A helical proline, with a leucine beside it and acidic residues a turn further on, marks the site considered here on the target, pyrimidine dimer DNA glycosylase. The binder is a nanobody.

Target sequence: MRLWHEELLTRLPRQQLLGQHRECCALRGNGWGRKHATVNYVFSHSPYKLYLYHMKVMKEMKRRGYRNNPLWEDPYYRGNSCPAHDDESLGDKNEDEGYPEHDLRYLQECLENLHQKGIII

Starting nanobody: EVQLVESGGGVVQPGGSLRLSCAASGFLLRDHLNYWYRQAAGIERELIASISADDSLYYVDSVKGRFTISRDNSENTMYLQMNSLRAEDTGLYYCATLLKIGGPPARVWGQGTLVTVSS

The two are predicted to dock like this:
Amino acid sequence: MRLWHEELLTRLPRQQLLGQHRECCALRGNGWGRKHATVNYVFSHSPYKLYLYHMKVMKEMKRRGYRNNPLWEDPYYRGNSCPAHDDESLGDKNEDEGYPEHDLRYLQECLENLHQKGIII
Amino acid sequence: EVQLVESGGGVVQPGGSLRLSCAASGFLLRDHLNYWYRQAAGIERELIASISADDSLYYVDSVKGRFTISRDNSENTMYLQMNSLRAEDTGLYYCATLLKIGGPPARVWGQGTLVTVSS
Repeated sequence: MRLWHEELLTRLPRQQLLGQHRECCALRGNGWGRKHATVNYVFSHSPYKLYLYHMKVMKEMKRRGYRNNPLWEDPYYRGNSCPAHDDESLGDKNEDEGYPEHDLRYLQECLENLHQKGIII
Repeated sequence: EVQLVESGGGVVQPGGSLRLSCAASGFLLRDHLNYWYRQAAGIERELIASISADDSLYYVDSVKGRFTISRDNSENTMYLQMNSLRAEDTGLYYCATLLKIGGPPARVWGQGTLVTVSS
């Protein structure tokens, strides 16, 4: 489980893009706060920032003609089996967009990981 | 000023039908994600249906095939057609919109309209 560097989202193969959507759904729901080596930094930021990242994923999905459950466009929604956020739990909605952890070094790490899977983009 | 106003609630027998309306002012429904919720006494609000700006639909399983959400852009009104009503559909029905006007998204709620299904 990982968030691909935001600059890669428009370049991911279909399988990785759809996988990223499912991982965002899981993290926004009951996966929030569950430690995982590659996503722990996500939990040091607001759930709203993760929503903004997920919107970038879903924007690219929509551009390719893929359909989503429209509820994921709602920052308060956490899936049918997880109670929705309120304003307090969602965090600061004026927070800067983007993860500072998605820097050039992280971009290189993501490209190397994709290359190990036989994906060159 | 933004506002949502529901109407069309009432008392109906099991198996009957009702059509709820939600009129919006201060913004265009067609530009946003819109919802119907319901709330039975002593229970948290339950999302039951939604319609997005691109006409994508969502229904909770308990209303699929019985309820239909729709939007009339010329009247800036959305509807919930409720057929084959059951006693467990009794509750206060709210419309809501995820409003995005130049800032962070926020939900706007109507006041609710009461639906009672009883024999």

Numbering is sequential along each chain and follows no antibody scheme. All structures, and every gain or loss in binding, are computed predictions that no measurement has checked.

At the start, binder Leu33 and Ser56 rest on that proline, target Pro70, while binder Tyr35, Leu47 and Tyr58 gather around target Leu71. CDR3 lies across target Asp74, Pro75 and Tyr76 and reaches Tyr48 and Lys93. Each design is made from, and compared with, the best so far, called the reference.

The first design puts glutamate in place of Tyr35 in CDR1 and is predicted to be very harmful. The tyrosine lies against target Leu71 and hydrogen-bonds to Asp74; with glutamate, no reliable complex emerges. Losing the ring and bringing one carboxylate toward another probably both contribute.

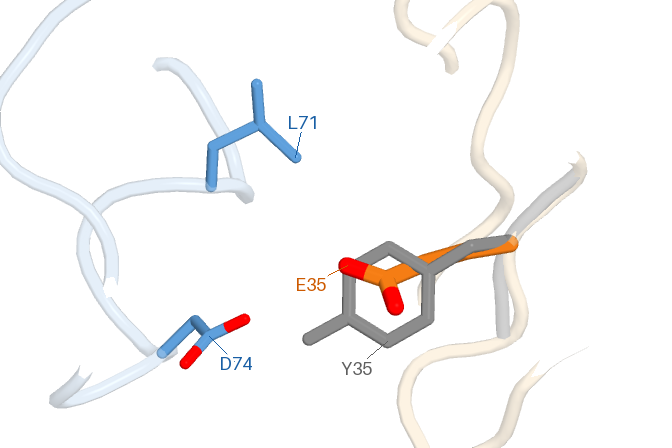
Glutamate (orange) in place of binder Tyr35 (gray), overlaid on the earlier pose, with target Leu71 and Asp74 (blue). The close-ups each come from a single predicted structure, whose polar contacts are dashed; the text counts only contacts that most of the models share.

Phenylalanine in place of Ser50, tyrosine in place of Ser56 and lysine in place of Leu98 are together predicted to be very harmful. In CDR2, Ser50 grazes target Pro70 and Leu71, and Ser56 contacts Pro70; in CDR3, Leu98 covers target Asp74 and Pro75. The variant cannot be placed with confidence. Crowding is plausible, but no single replacement can be blamed.

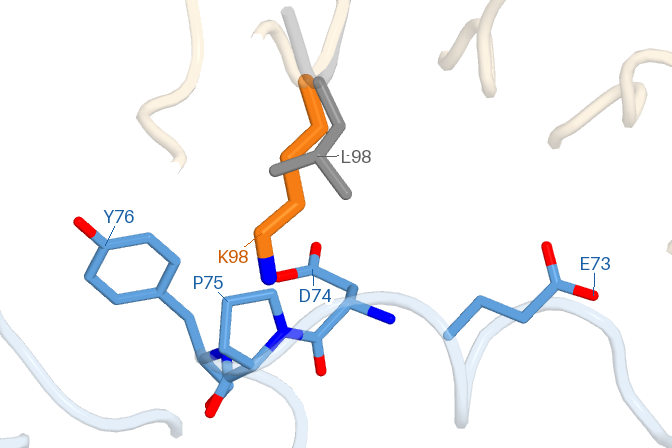
Lysine in place of binder Leu98, overlaid on the earlier pose, with target Glu73, Asp74, Pro75 and Tyr76.

Glycine in place of Pro105 in CDR3 is predicted to be harmless. Proline sits against target Tyr48 and Pro75, with a backbone hydrogen bond to Lys93, whereas glycine only brushes Tyr76. Neighbours may compensate: binder Pro104 takes up Tyr48, and Lys100 bonds to the backbone of target Glu73, although binder Leu98 leaves Pro75. A tie leaves the reference unchanged.

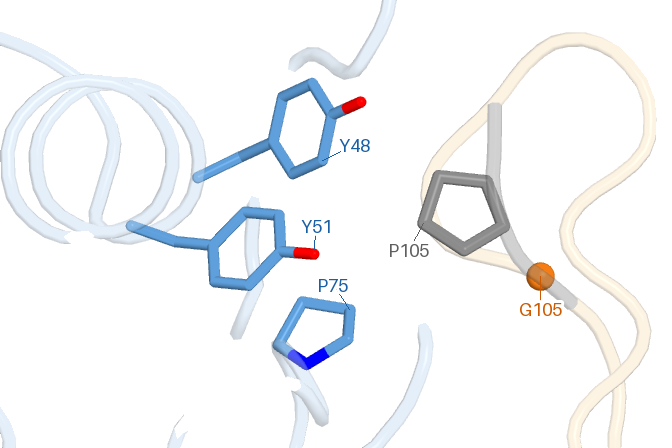
Glycine in place of binder Pro105, with target Tyr48, Tyr51 and Pro75.

Arginine in place of Pro105 is predicted to be severely harmful. No dependable binding geometry remains. Since glycine shows that the proline's contacts can be spared, the likely trouble is fitting a long, charged side chain beside the rings of target Tyr48 and Pro75.

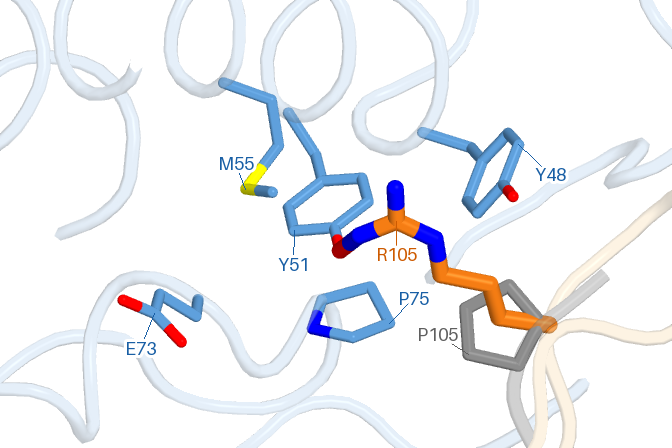
Arginine in place of binder Pro105, with target Tyr48, Tyr51, Met55, Glu73 and Pro75.

With threonine in place of Arg107 in CDR3, the change is predicted to be harmless. Arginine forms a salt bridge with target Asp74 and leans on Tyr76, while threonine makes no lasting contact. The contacts do not explain why this costs so little, and the starting nanobody remains the reference.

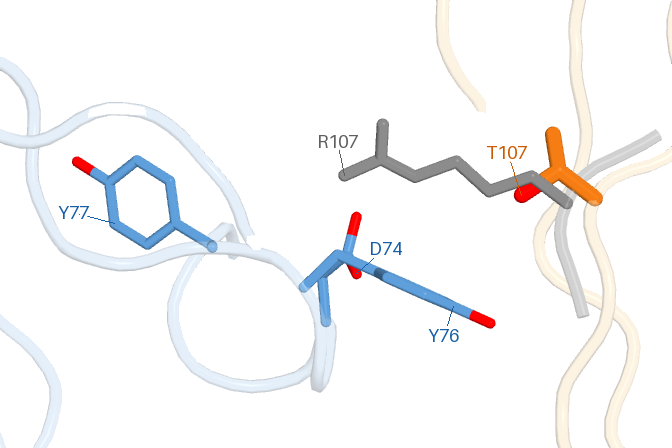
Threonine in place of binder Arg107, with target Asp74, Tyr76 and Tyr77.

Aspartate in place of Ser56 is predicted to be very helpful, and this design becomes the reference. It keeps the contact with target Pro70 and adds a salt bridge to Arg67. Its charge or fuller shape apparently outweighs both the nearby negative charge of target Glu73 and a lost hydrogen bond from binder Tyr58 to target Asn80.

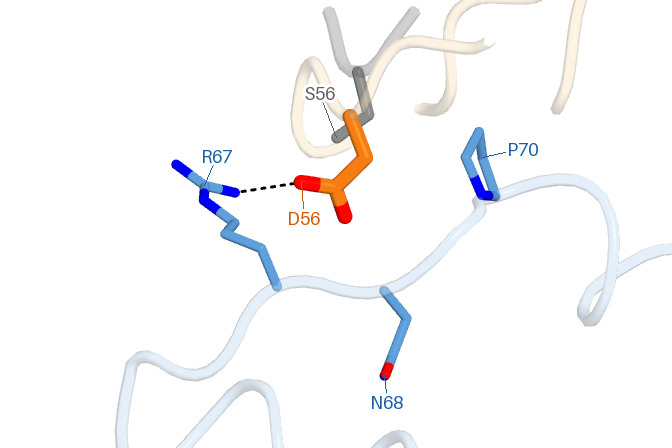
Aspartate in place of binder Ser56, with target Arg67, Asn68 and Pro70.

Further along CDR2, histidine in place of Tyr58 is predicted to be harmful. Both rings touch target Pro70 and Leu71, and histidine also reaches Asn69. The smaller, more polar ring may cover this nonpolar patch less well, so an extra contact need not mean a better fit.

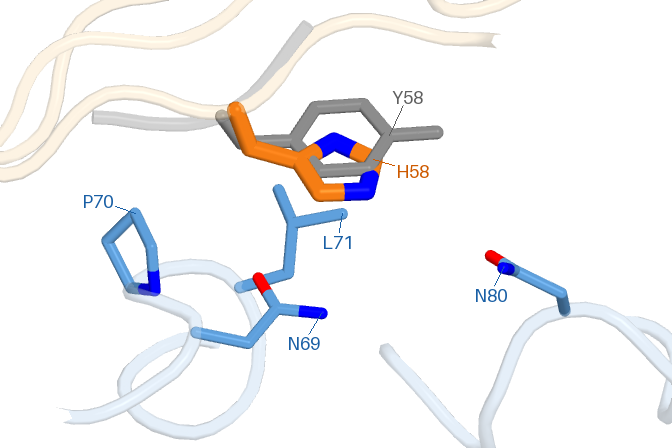
Histidine in place of binder Tyr58, with target Asn69, Pro70, Leu71 and Asn80.

Arginine in place of Ser52, also in CDR2, is predicted to be very harmful. Serine scarcely reaches target Pro70 and Glu73; arginine presses on the first and forms a salt bridge with the second. However, binder Leu33 loses Pro70, and binder Asp54 loses its salt bridge to target Lys62. New contacts appear elsewhere, suggesting that the long side chain shifts the whole nanobody.

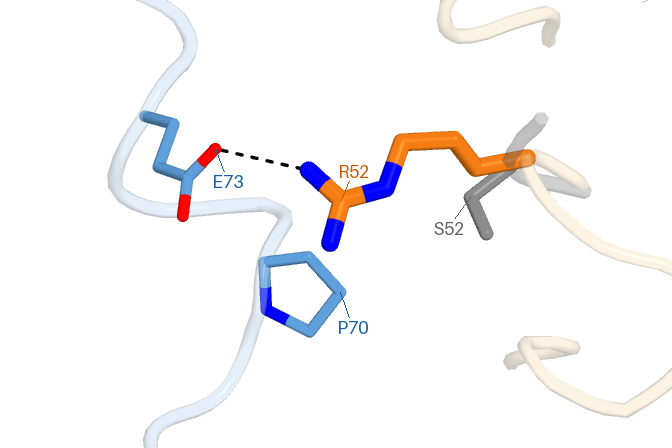
Arginine in place of binder Ser52, with the earlier binder overlaid on the new pose, beside target Pro70 and Glu73.

Isoleucine in place of Asp56 is predicted to be harmless, and aspartate stays. Contact with target Pro70 survives here, but the salt bridges to target Arg67 and, from binder Asp54, to Lys62 disappear. In exchange, like charges no longer crowd target Glu73, and binder Tyr58 regains its bond to Asn80. Position 56 therefore seems able to work through either packing or charge pairing.

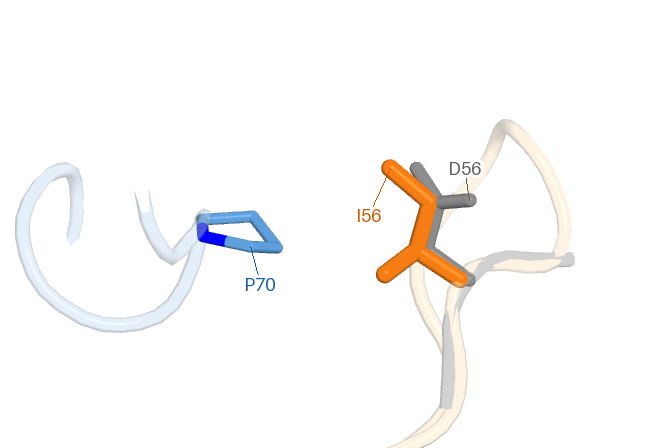
Isoleucine in place of binder Asp56, with the earlier binder overlaid on the new pose, beside target Pro70.

Asparagine in place of Ser52 is predicted to be helpful, and it joins Asp56 in the reference. Where serine falls short, asparagine settles against target Pro70 and Glu73 and hydrogen-bonds to the latter. A neutral amide seems long enough to reach the carboxylate without the disruption seen with arginine.

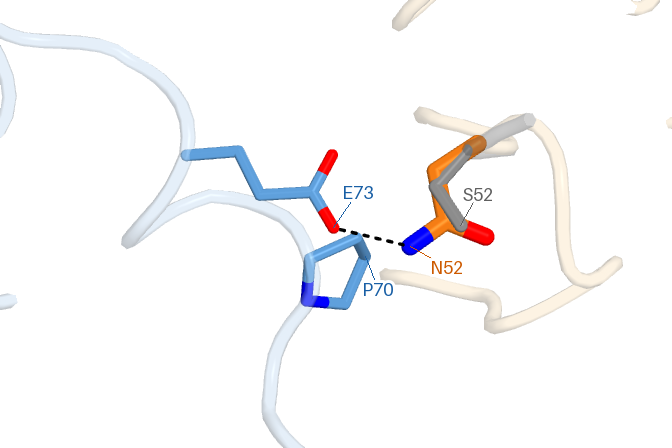
Asparagine in place of binder Ser52, with target Pro70 and Glu73.

In CDR1, serine in place of Asn34 is predicted to be harmless. Neither residue consistently touches the target, and the reference stands.

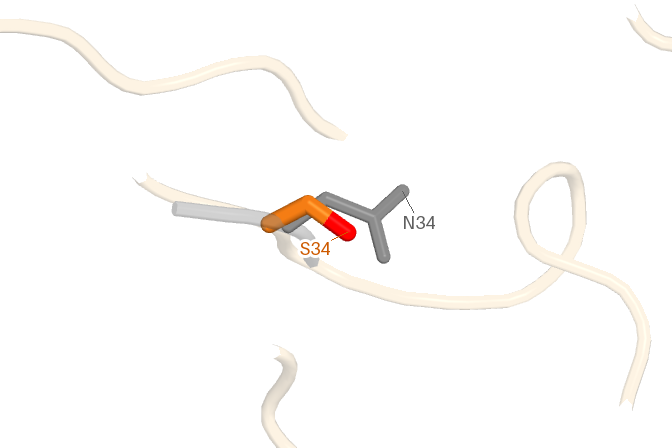
Serine in place of binder Asn34, with no target residue near enough to draw.

The next design combines serine in place of Asn34, glycine in place of Pro104 and lysine in place of Arg107. The set is predicted to be helpful, and all three enter the reference. Ser34 stays off the interface, and Lys107 preserves the salt bridge to target Asp74. Gly104 only skims target Lys93 and Asn94, while binder Pro105 takes over the packing against Lys93. A more flexible loop may settle better, but the gain cannot be assigned to one replacement.

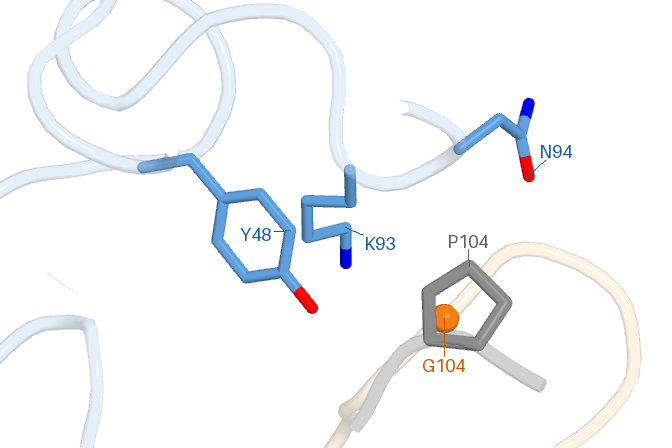
Glycine in place of binder Pro104, with target Tyr48, Lys93 and Asn94.

Isoleucine in place of Asp55 in CDR2 is predicted to be harmless and is not carried forward. Binder Asp56 loses its packing against target Arg67, but position 55 keeps its backbone hydrogen bond to that residue. A bond through the backbone probably explains why such different side chains serve equally.

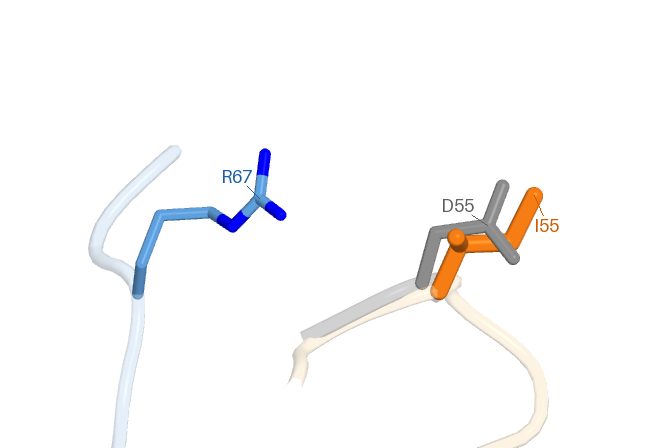
Isoleucine in place of binder Asp55, with target Arg67.

Glycine in place of Tyr35 is predicted to be strongly harmful. The contact with target Leu71 and the hydrogen bond to Asp74 vanish, and binder Asp54 and Asp56 lose contacts with target Arg67. Glycine adds neither charge nor bulk, which suggests that the tyrosine itself is an anchor.

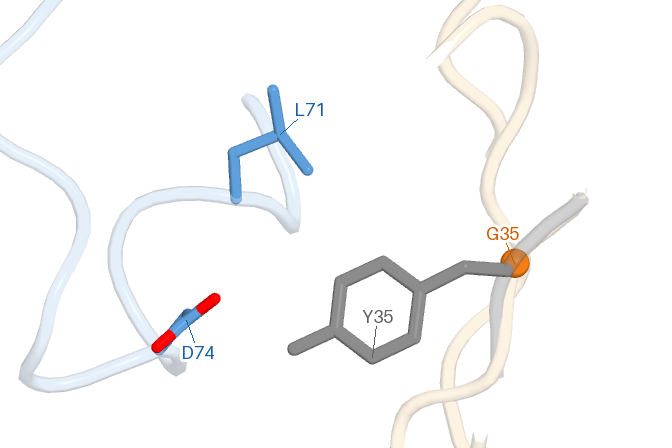
Glycine in place of binder Tyr35, with target Leu71 and Asp74.

Asparagine in place of Lys107 is predicted to be harmful. The short, neutral side chain gives up the salt bridge to target Asp74, and binder Asp56 no longer lies against target Arg67. Threonine is tolerated here in the starting nanobody, so the value of the charge may depend on the surrounding sequence.

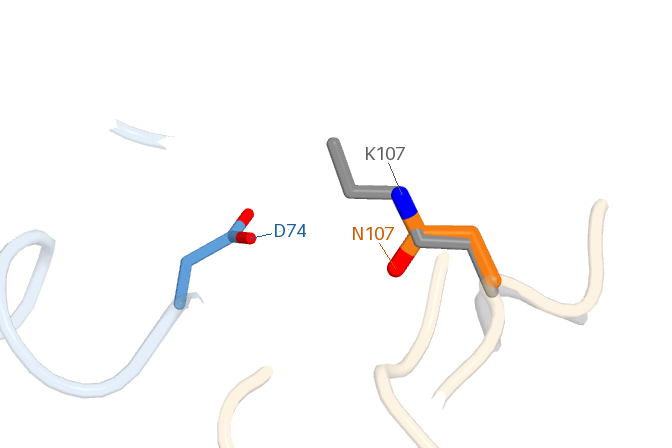
Asparagine in place of binder Lys107, with target Asp74.

Taken together, isoleucine in place of Leu33, phenylalanine in place of Tyr35 and tyrosine in place of Gly103 are predicted to be harmful. In CDR1, Leu33 spans target Pro70, Glu73 and Asp74, whereas isoleucine keeps only Pro70. Phenylalanine touches target Leu71 and Asp74 but lacks the hydroxyl for the hydrogen bond. Tyr103 in CDR3 gains firmer contact with target Asn94. The CDR1 losses may dominate, though neither is tested alone.

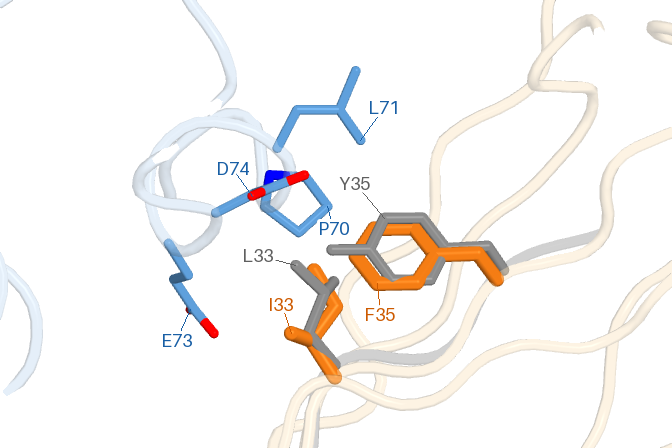
Isoleucine in place of binder Leu33 and phenylalanine in place of Tyr35, with target Pro70, Leu71, Glu73 and Asp74.

Another design has phenylalanine in place of Ser50, asparagine in place of Asp55 and phenylalanine in place of Tyr58, a combination predicted to be very harmful. Phe50 covers target Pro70 and Leu71, while binder Leu33 and Asn52 lose the former and Tyr35 the latter. Position 55 loses its bond to target Arg67, and position 58 loses Pro70 and Asn80. The new ring at 50 may displace its neighbours, but its effect is never isolated.

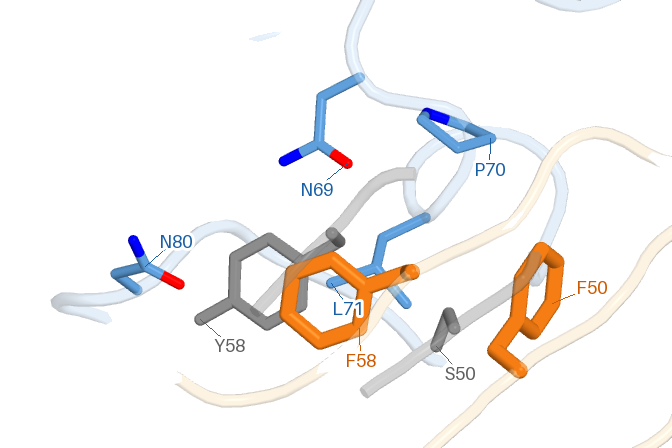
Phenylalanine in place of both binder Tyr58 and Ser50, with target Asn69, Pro70, Leu71 and Asn80.

Glycine in place of Asn52 is predicted to be harmful. Only a faint touch on target Pro70 remains, and the hydrogen bond to Glu73 is gone. With serine and arginine also ranking below asparagine, this position appears to suit a medium-sized hydrogen-bond donor.

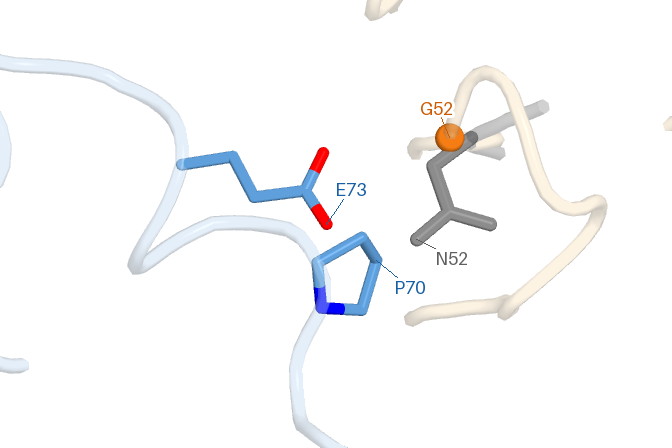
Glycine in place of binder Asn52, with target Pro70 and Glu73.

The best design overall carries Ser34, Asn52, Asp56, Gly104 and Lys107. It is predicted to bind far better than the starting nanobody, and its interface is modelled with confidence.

Final sequence: EVQLVESGGGVVQPGGSLRLSCAASGFLLRDHLSYWYRQAAGIERELIASINADDDLYYVDSVKGRFTISRDNSENTMYLQMNSLRAEDTGLYYCATLLKIGGGPAKVWGQGTLVTVSS

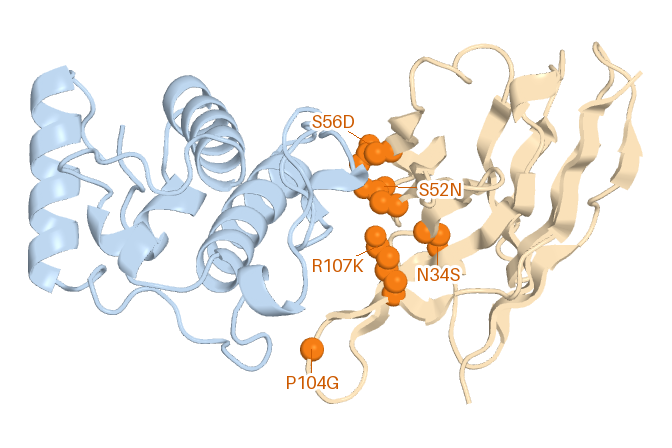
The whole final complex, with the target pale blue, the binder pale orange and the side chains that differ from the start as orange spheres.

The predictions favor a binder that covers target Pro70 and Leu71 with nonpolar surface and meets the polar residues around them. Binder Leu33, framework Leu47, Tyr35 and Tyr58 provide the cover, and the two tyrosines also hydrogen-bond to target Asp74 and Asn80, respectively. Around this core, the favored binder has an amide at 52 for target Glu73, aspartate at 54 for Lys62, and lysine at 107 for Asp74. Position 56 does about as well with aspartate, pairing with target Arg67, as with isoleucine, and positions 34 and 55 tolerate the single replacements tried.

The predictions argue against removing the ring at binder position 35, putting histidine at 58 or glycine at 52, and placing arginine at 52 or 105. Less certainly, they also disfavor a bulky ring at 50.